# Fitting a helical minibinder to Rex

How can a small protein cover a greasy surface while accommodating the polar groups around it? This site on the redox-sensing transcriptional repressor Rex combines leucine, isoleucine and aromatic side chains with asparagine, histidine and acidic ones. Burying the first kind is generally favorable, while the second kind needs water or a suitable partner.

Target sequence: MSNQKNNIPRATLKRLPLYYRLVNQLHEKGIDRVNSKTISEALDIDSASIRRDFSYFGELGKKGYGYNVESLLEFFKSKISESDTIKIGLVGVGNLGKALLSYNFSIHDEMVITEAFDIRDDIVGTKVGKVIVNKMEDLQSILKSAELDVVILTTPGSAAQEAADQIVDSGVKGILNFTPTRINVPDDVSVHQIDLGIELQSLLFFMNNLRNSN

Starting binder: SPTVEQILALAVYALDTVAAENTPEIRRRGREILDELREQLRRSTDDSFVAKAARELVEAVIADVDRRQ

Computed backbone of the complex, before any changes:
Amino acid sequence: MSNQKNNIPRATLKRLPLYYRLVNQLHEKGIDRVNSKTISEALDIDSASIRRDFSYFGELGKKGYGYNVESLLEFFKSKISESDTIKIGLVGVGNLGKALLSYNFSIHDEMVITEAFDIRDDIVGTKVGKVIVNKMEDLQSILKSAELDVVILTTPGSAAQEAADQIVDSGVKGILNFTPTRINVPDDVSVHQIDLGIELQSLLFFMNNLRNSN
Amino acid sequence: SPTVEQILALAVYALDTVAAENTPEIRRRGREILDELREQLRRSTDDSFVAKAARELVEAVIADVDRRQ
Repeated sequence: MSNQKNNIPRATLKRLPLYYRLVNQLHEKGIDRVNSKTISEALDIDSASIRRDFSYFGELGKKGYGYNVESLLEFFKSKISESDTIKIGLVGVGNLGKALLSYNFSIHDEMVITEAFDIRDDIVGTKVGKVIVNKMEDLQSILKSAELDVVILTTPGSAAQEAADQIVDSGVKGILNFTPTRINVPDDVSVHQIDLGIELQSLLFFMNNLRNSN
Repeated sequence: SPTVEQILALAVYALDTVAAENTPEIRRRGREILDELREQLRRSTDDSFVAKAARELVEAVIADVDRRQ
């Protein structure tokens, strides 16, 4: 993906949280405008860097008047939300998958499930929450364009490795594996496995030992 | 005390039980379990990404169970 036209430089993006915190504090204090010198002194960032960074944010300032605090705050909220949202794919739409899609982390905007897949004819094509369930044949092609950060894998164990292979081939680097099957992935892919069956058995064993002990 | 993973497993079990037999009594019992799991996660000092995700998962399951009336 080309980022020159649509993206803020990486160094500028790293400073966004600092700018946001300062501007939010100023807004809470009722301060309407701030100049680059004030920001420079507050954050220990040179004024030229601040002016350069802010040039990527559009025409937010007026010579002699500084920058409008409310406009900056609205801009930073938008950019931080866009760049910090974790995009999630869901492979397997059972009871947990439906619950996750319907809930979809809506009140925090830190995570969002944008794609879902299943092999079952009665699920494919249905809308669950805001997401339409796609067929597994389209997994790799859709995931290549979706730019997902993480995929949640909830297929039957017998299907887990084949699904994981397609997920990895699409470029996804993080998998949350709820299946009972370990998956083999390249070293640059992170997998966290939670075997729900084993974890439930372990919990029930712990609970039974508490009753028998006293 | 149960691990985050054990809490998740019990939450999913409660959801699957309610989904399989959606009666007022089963919903009530499932919701009581989920409330306790939510409280255990609230008391936990675990700030890991997995613990944060678990809190959201339990909320999603509670919301699903509540919608089944």

All structures and changes in binding described here are computed from modelled interfaces, not measured. Each mutant is compared with the reference, the best design so far, which is initially the starting binder. The binder has 69 residues and meets Rex through helices 1 and 3. Residue numbers up to 69 here refer to the binder, and higher ones to the target.

## E5V and E59H

What happens when two interface glutamates become valine and histidine?

Result: The pair is predicted to be very harmful. In the reference, Glu5 on helix 1 lies against target Ile194 and Glu199, and Glu59 on helix 3 meets Tyr103. The mutant cannot be placed reliably, and neither mutation can be blamed alone.

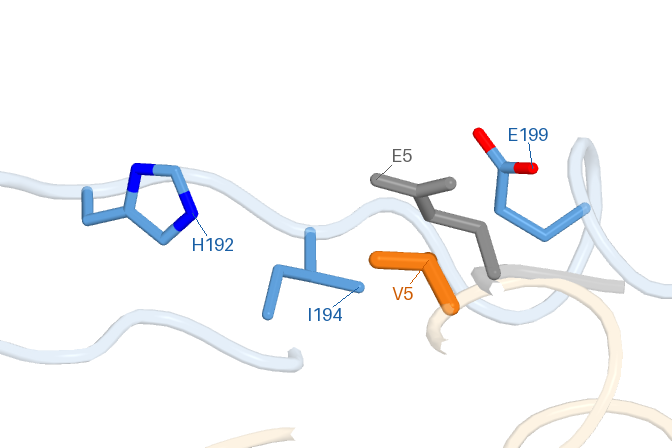
E5V, with the old side chain gray, the new one orange, and target His192, Ile194 and Glu199 blue. Throughout, dashed lines are the polar contacts of just the one model drawn; a bond that most other predictions lack is treated as absent in the text.

## A60I

How does isoleucine fare in place of Ala60 on helix 3?

Result: A60I is predicted to be strongly harmful. The alanine methyl nestles against target Leu100 and Tyr103, whereas the mutant has no dependable binding mode. A larger, branched side chain probably lacks room.

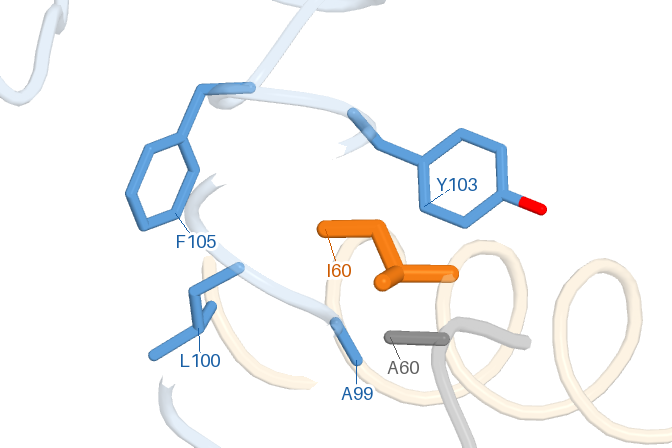
A60I beside target Ala99, Leu100, Tyr103 and Phe105.

## D64M

What if Asp64 on helix 3 becomes an uncharged methionine?

Result: This is predicted to be very harmful. Asp64 rests on target Ala99, and with methionine the binder's placement becomes uncertain. That modest contact does not explain so large a loss.

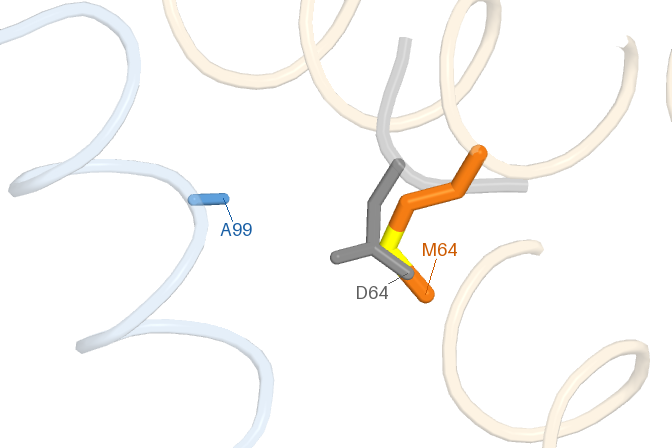
D64M beside target Ala99.

## R68V

What does valine do at Arg68, near the end of helix 3?

Result: The mutation is predicted to be severely harmful. Arg68 only grazes target Asn95, yet the mutant yields no trustworthy complex. The contacts offer little explanation, though valine's low preference for helices may contribute.

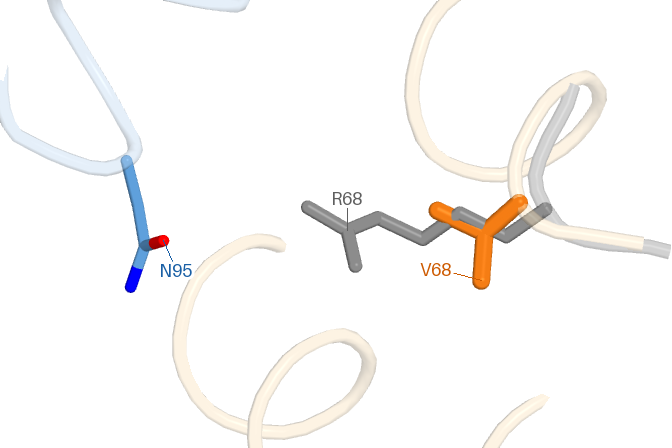
R68V overlaid on the reference pose, near target Asn95.

## Q6W and L15T

How does helix 1 respond to tryptophan at position 6 and threonine at 15?

Result: Together they are predicted to be very harmful. Gln6 touches target Glu199 and Leu203 and hydrogen-bonds to Ser202, while Leu15 leans on Asn95. The mutant's position is unresolved, and either the added bulk or the shortened side chain could be responsible.

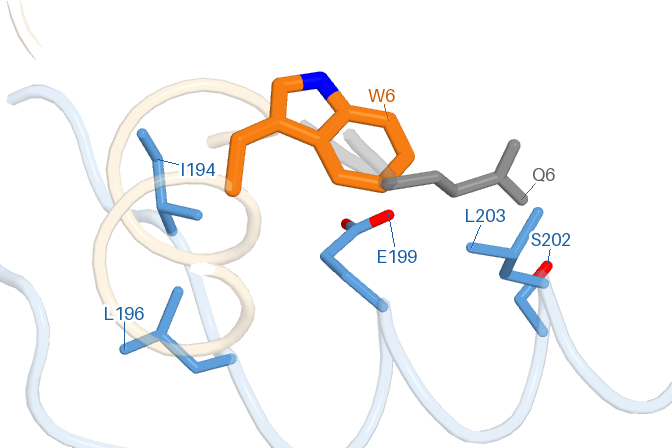
Q6W overlaid on the reference pose, near target Glu199, Ser202 and Leu203.

## D16T and L57I

What follows from putting a beta-branched residue on each contact helix?

Result: The combination is predicted to be strongly harmful. Asp16 hydrogen-bonds to target Asn95, and Leu57 fits against Leu96 and Leu100. No reliable arrangement emerges for the mutant. Threonine may miss the hydrogen bond, or isoleucine, which branches nearer the backbone, may fit the leucines poorly.

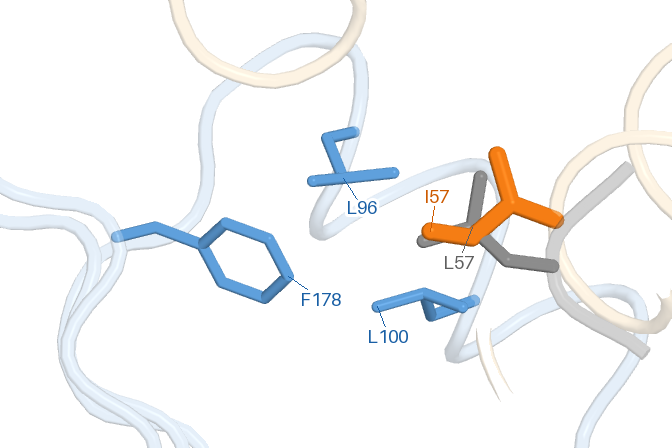
L57I overlaid on the reference pose, near target Leu96, Leu100 and Phe178.

## F49D and E56K

What if helix 3 takes an aspartate at position 49 and a lysine at 56?

Result: These mutations are predicted to be very harmful. Phe49 covers target Ile86 and Met111, and Glu56 adjoins Phe105 and His108. The mutant lacks a credible placement. A carboxylate facing that nonpolar patch is a plausible cause, but the charge reversal at 56 may also matter.

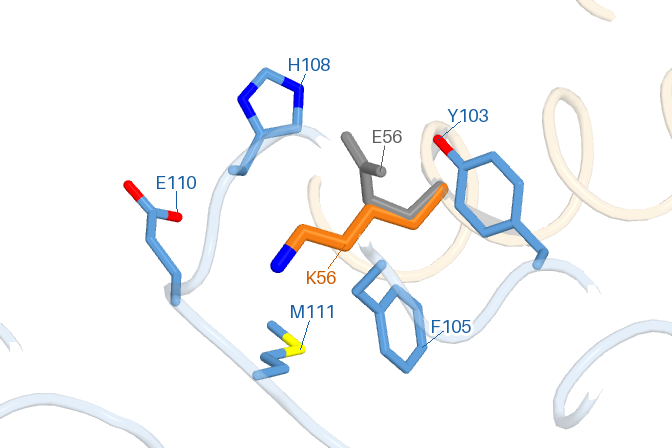
E56K overlaid on the reference pose, near target Phe105, His108 and Glu110.

## D16R

How does reversing the charge of Asp16 on helix 1 play out?

Result: D16R is predicted to be severely harmful. Aspartate's hydrogen bond to target Asn95 gives way to an uncertain interface. As with the threonine-containing mutant, the loss is consistent with a need for a short hydrogen-bond acceptor.

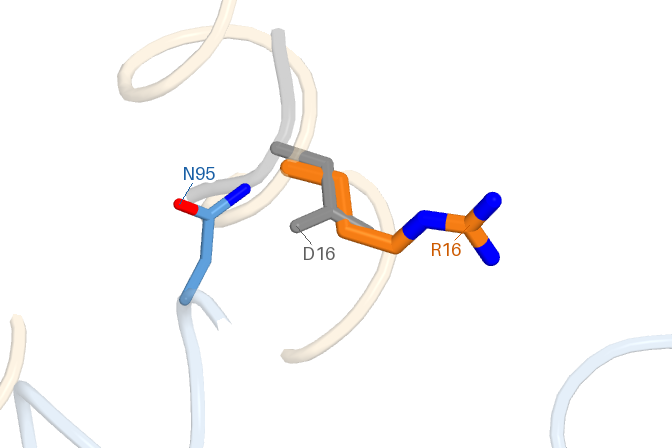
D16R overlaid on the reference pose, near target Asn95.

## V12M and F49L

What comes of exchanging two nonpolar side chains for other nonpolar ones?

Result: The exchange is predicted to be harmful, though less so than the preceding mutations. Val12 on helix 1 contacts target Leu96 and Leu196, and Phe49 contacts Ile86 and Met111. The new contacts cannot be assigned with confidence, but shape apparently matters alongside hydrophobicity.

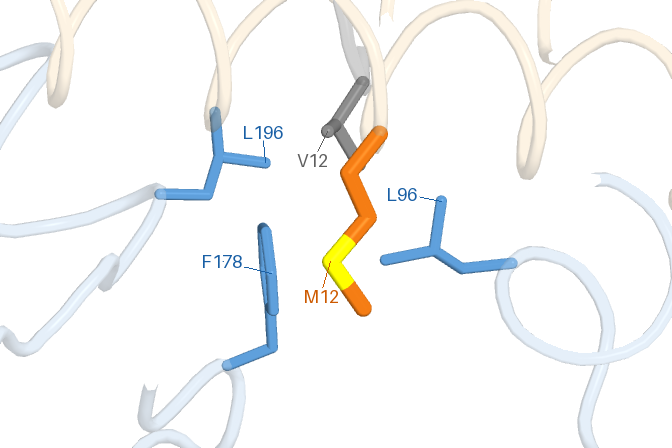
V12M among target Leu96, Phe178 and Leu196.

## A14V

What does valine do in place of Ala14 on helix 1?

Result: A14V is predicted to be helpful, and this mutant becomes the reference. Neither residue keeps a consistent contact with Rex, so the interface does not explain the gain. An effect on the binder's own packing is possible.

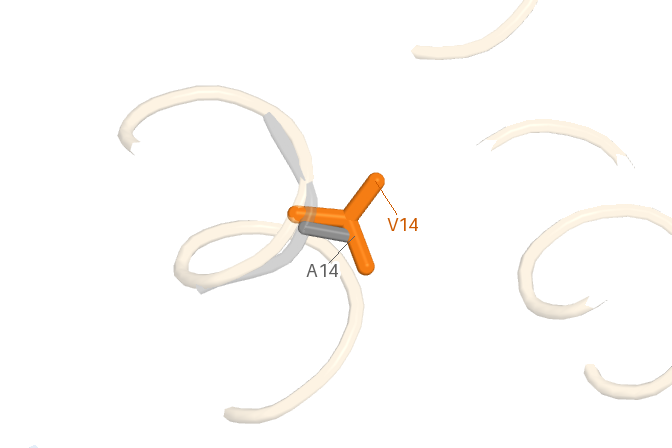
A14V, with no target residue near enough to draw.

## L15F

How does an aromatic ring fare at Leu15?

Result: Phenylalanine is predicted to be very harmful here. In the new reference, Leu15 lies against target Asn95 and Leu96. The mutant finds no well-defined position, perhaps because the rigid ring cannot occupy leucine's space.

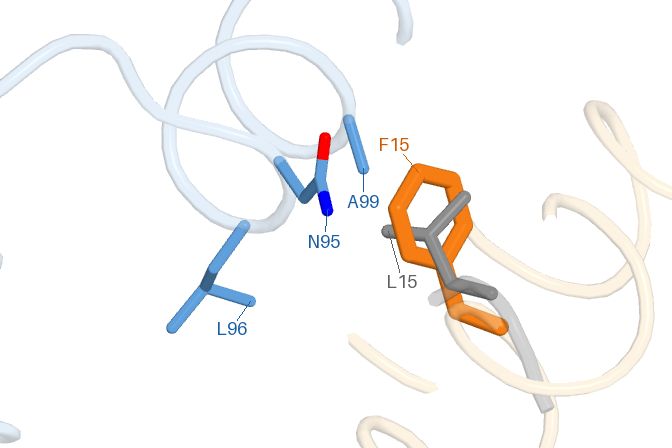
L15F beside target Asn95, Leu96 and Ala99.

## Q6A and L15I

What happens with alanine at position 6 and isoleucine at 15?

Result: The pair is predicted to be harmful. Ala6 keeps target Leu203 but loses Glu199 and the Ser202 hydrogen bond, while Ile15 keeps Asn95 but loses Leu96. The binder shifts, bringing Leu8 to target Phe178 and Phe49 to Val150, but parting Glu5 from Glu199, Ala9 from Leu200 and Val12 from Leu196. The losses along helix 1 seem to outweigh the gains.

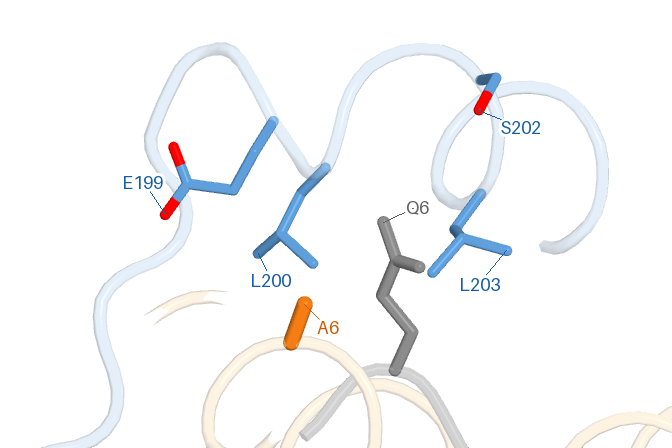
Q6A beside target Glu199, Leu200, Ser202 and Leu203.

## A60L

What if Ala60 becomes leucine?

Result: A60L is predicted to be strongly harmful. Alanine's fit against target Leu100 and Tyr103 is replaced by no convincing complex. Since leucine and isoleucine fare alike, size is a likelier problem than the position of the branch.

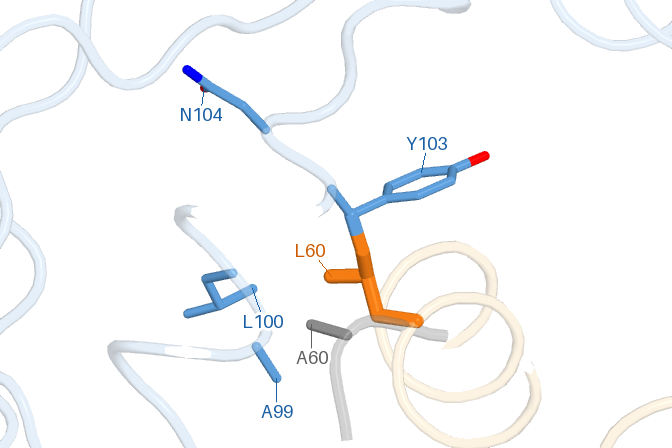
A60L beside target Ala99, Leu100, Tyr103 and Asn104.

## L15T

How does threonine at position 15 behave on its own?

Result: It is predicted to be very harmful. Leucine reaches target Asn95 and Leu96, while the shorter, polar threonine leaves the placement in doubt. Together with the phenylalanine and isoleucine mutants, this suggests a preference for leucine's particular shape.

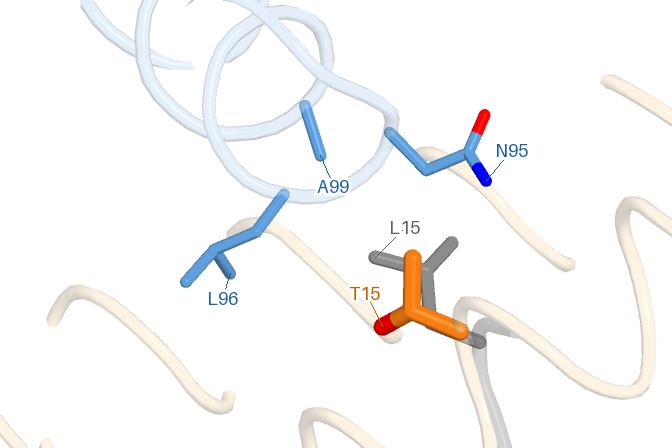
L15T beside target Asn95, Leu96 and Ala99.

## A53F

What follows when Ala53 on helix 3 becomes phenylalanine?

Result: A53F is predicted to be very helpful and joins A14V in the reference. Alanine makes no lasting target contact, but the ring reaches Leu100, Met111, Ile152, Leu176 and Phe178. Binder Phe49 also gains target Val150. The ring probably fills a vacant hydrophobic pocket, shielding it from water.

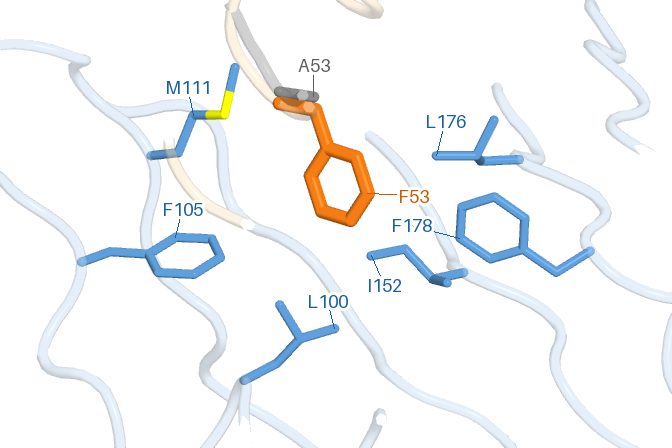
A53F among target Leu100, Met111, Ile152, Leu176 and Phe178.

## E5N and E56F

What happens when Glu5 becomes asparagine and Glu56 phenylalanine?

Result: The pair is predicted to be helpful, and both enter the reference. Asn5 retains Glu5's hydrogen bond to target His192 and its contact with Glu199, but loses Ile194. Glu56 touches Phe105 and the like-charged Asp109, whereas Phe56 settles against Leu100, Tyr103 and Ile113. Elsewhere, binder Leu8 gains Ile194, Lys52 gains Glu110, and Gln6 loses Glu199. Less charge repulsion and more nonpolar burial may both contribute, but the two mutations' shares are unknown.

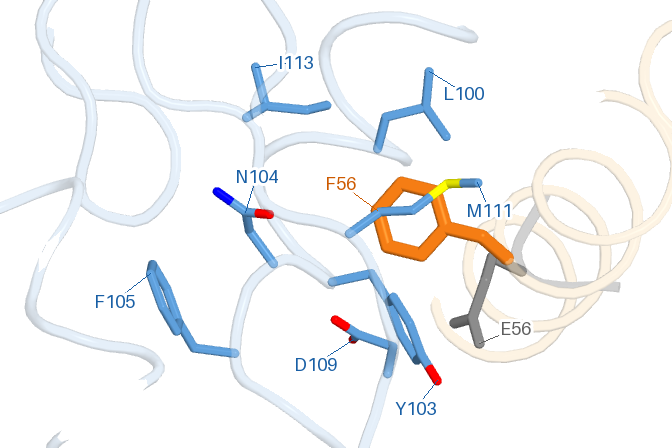
E56F among target Leu100, Tyr103, Phe105, Asp109 and Ile113.

## L10M

How does methionine compare with Leu10 on helix 1?

Result: L10M is predicted to be harmless, leaving the outcome about the same, and is not carried forward. Both side chains touch target Leu203, which apparently accepts either nonpolar shape.

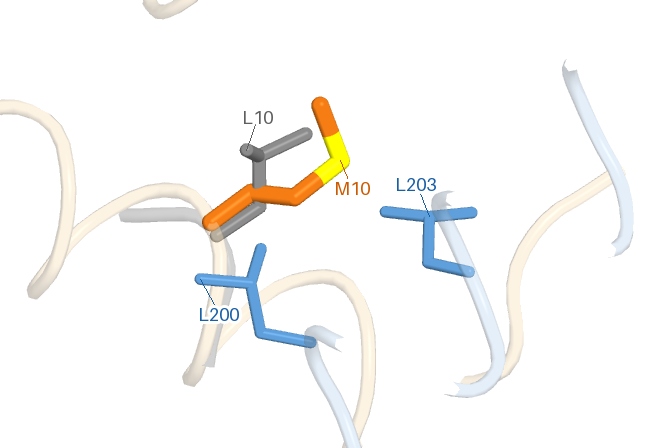
L10M beside target Leu200 and Leu203.

## A14V, A53F, E5N and E56F together

The best design carries these four mutations and is predicted to be far better than the starting binder.

Its sequence: SPTVNQILALAVYVLDTVAAENTPEIRRRGREILDELREQLRRSTDDSFVAKFARFLVEAVIADVDRRQ

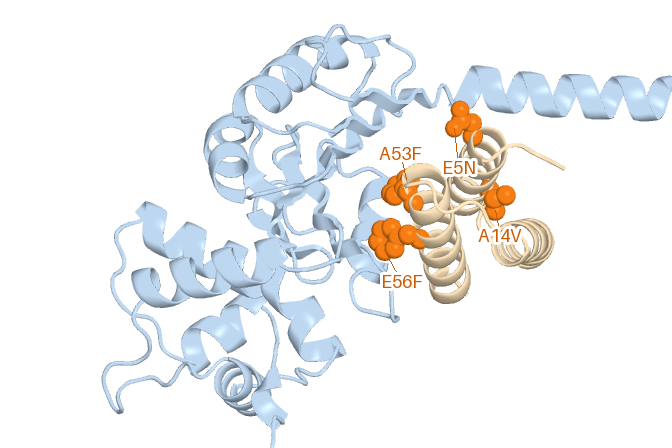
The whole final complex, with the target pale blue, the binder pale orange and the mutated side chains as orange spheres.

What does Rex want from a binder?

The predictions favor a nonpolar face on helix 3, with bulk placed where the target has room. The clearest case is Phe53, in the pocket lined by target Leu100, Met111, Ile152, Leu176 and Phe178. Binder Phe49, Phe56 and Leu57 extend that face, while position 60 does best as a small alanine.

On helix 1, Ala9, Val12, Tyr13 and Leu15 cover target leucines, position 10 accepts leucine or methionine, and valine is favored at 14 without a steady contact. The favored design also pairs binder Asn5 with target His192 and Asp16 with Asn95 through hydrogen bonds, and Lys52 with Glu110 through a salt bridge.

The predictions argue against bulky residues at position 60 and against the tested replacements of Leu15, Asp16, Asp64 and Arg68. More tentatively, since the evidence comes from paired mutations, they disfavor acidic residues at position 49, over the nonpolar patch, and at position 56, beside target Asp109.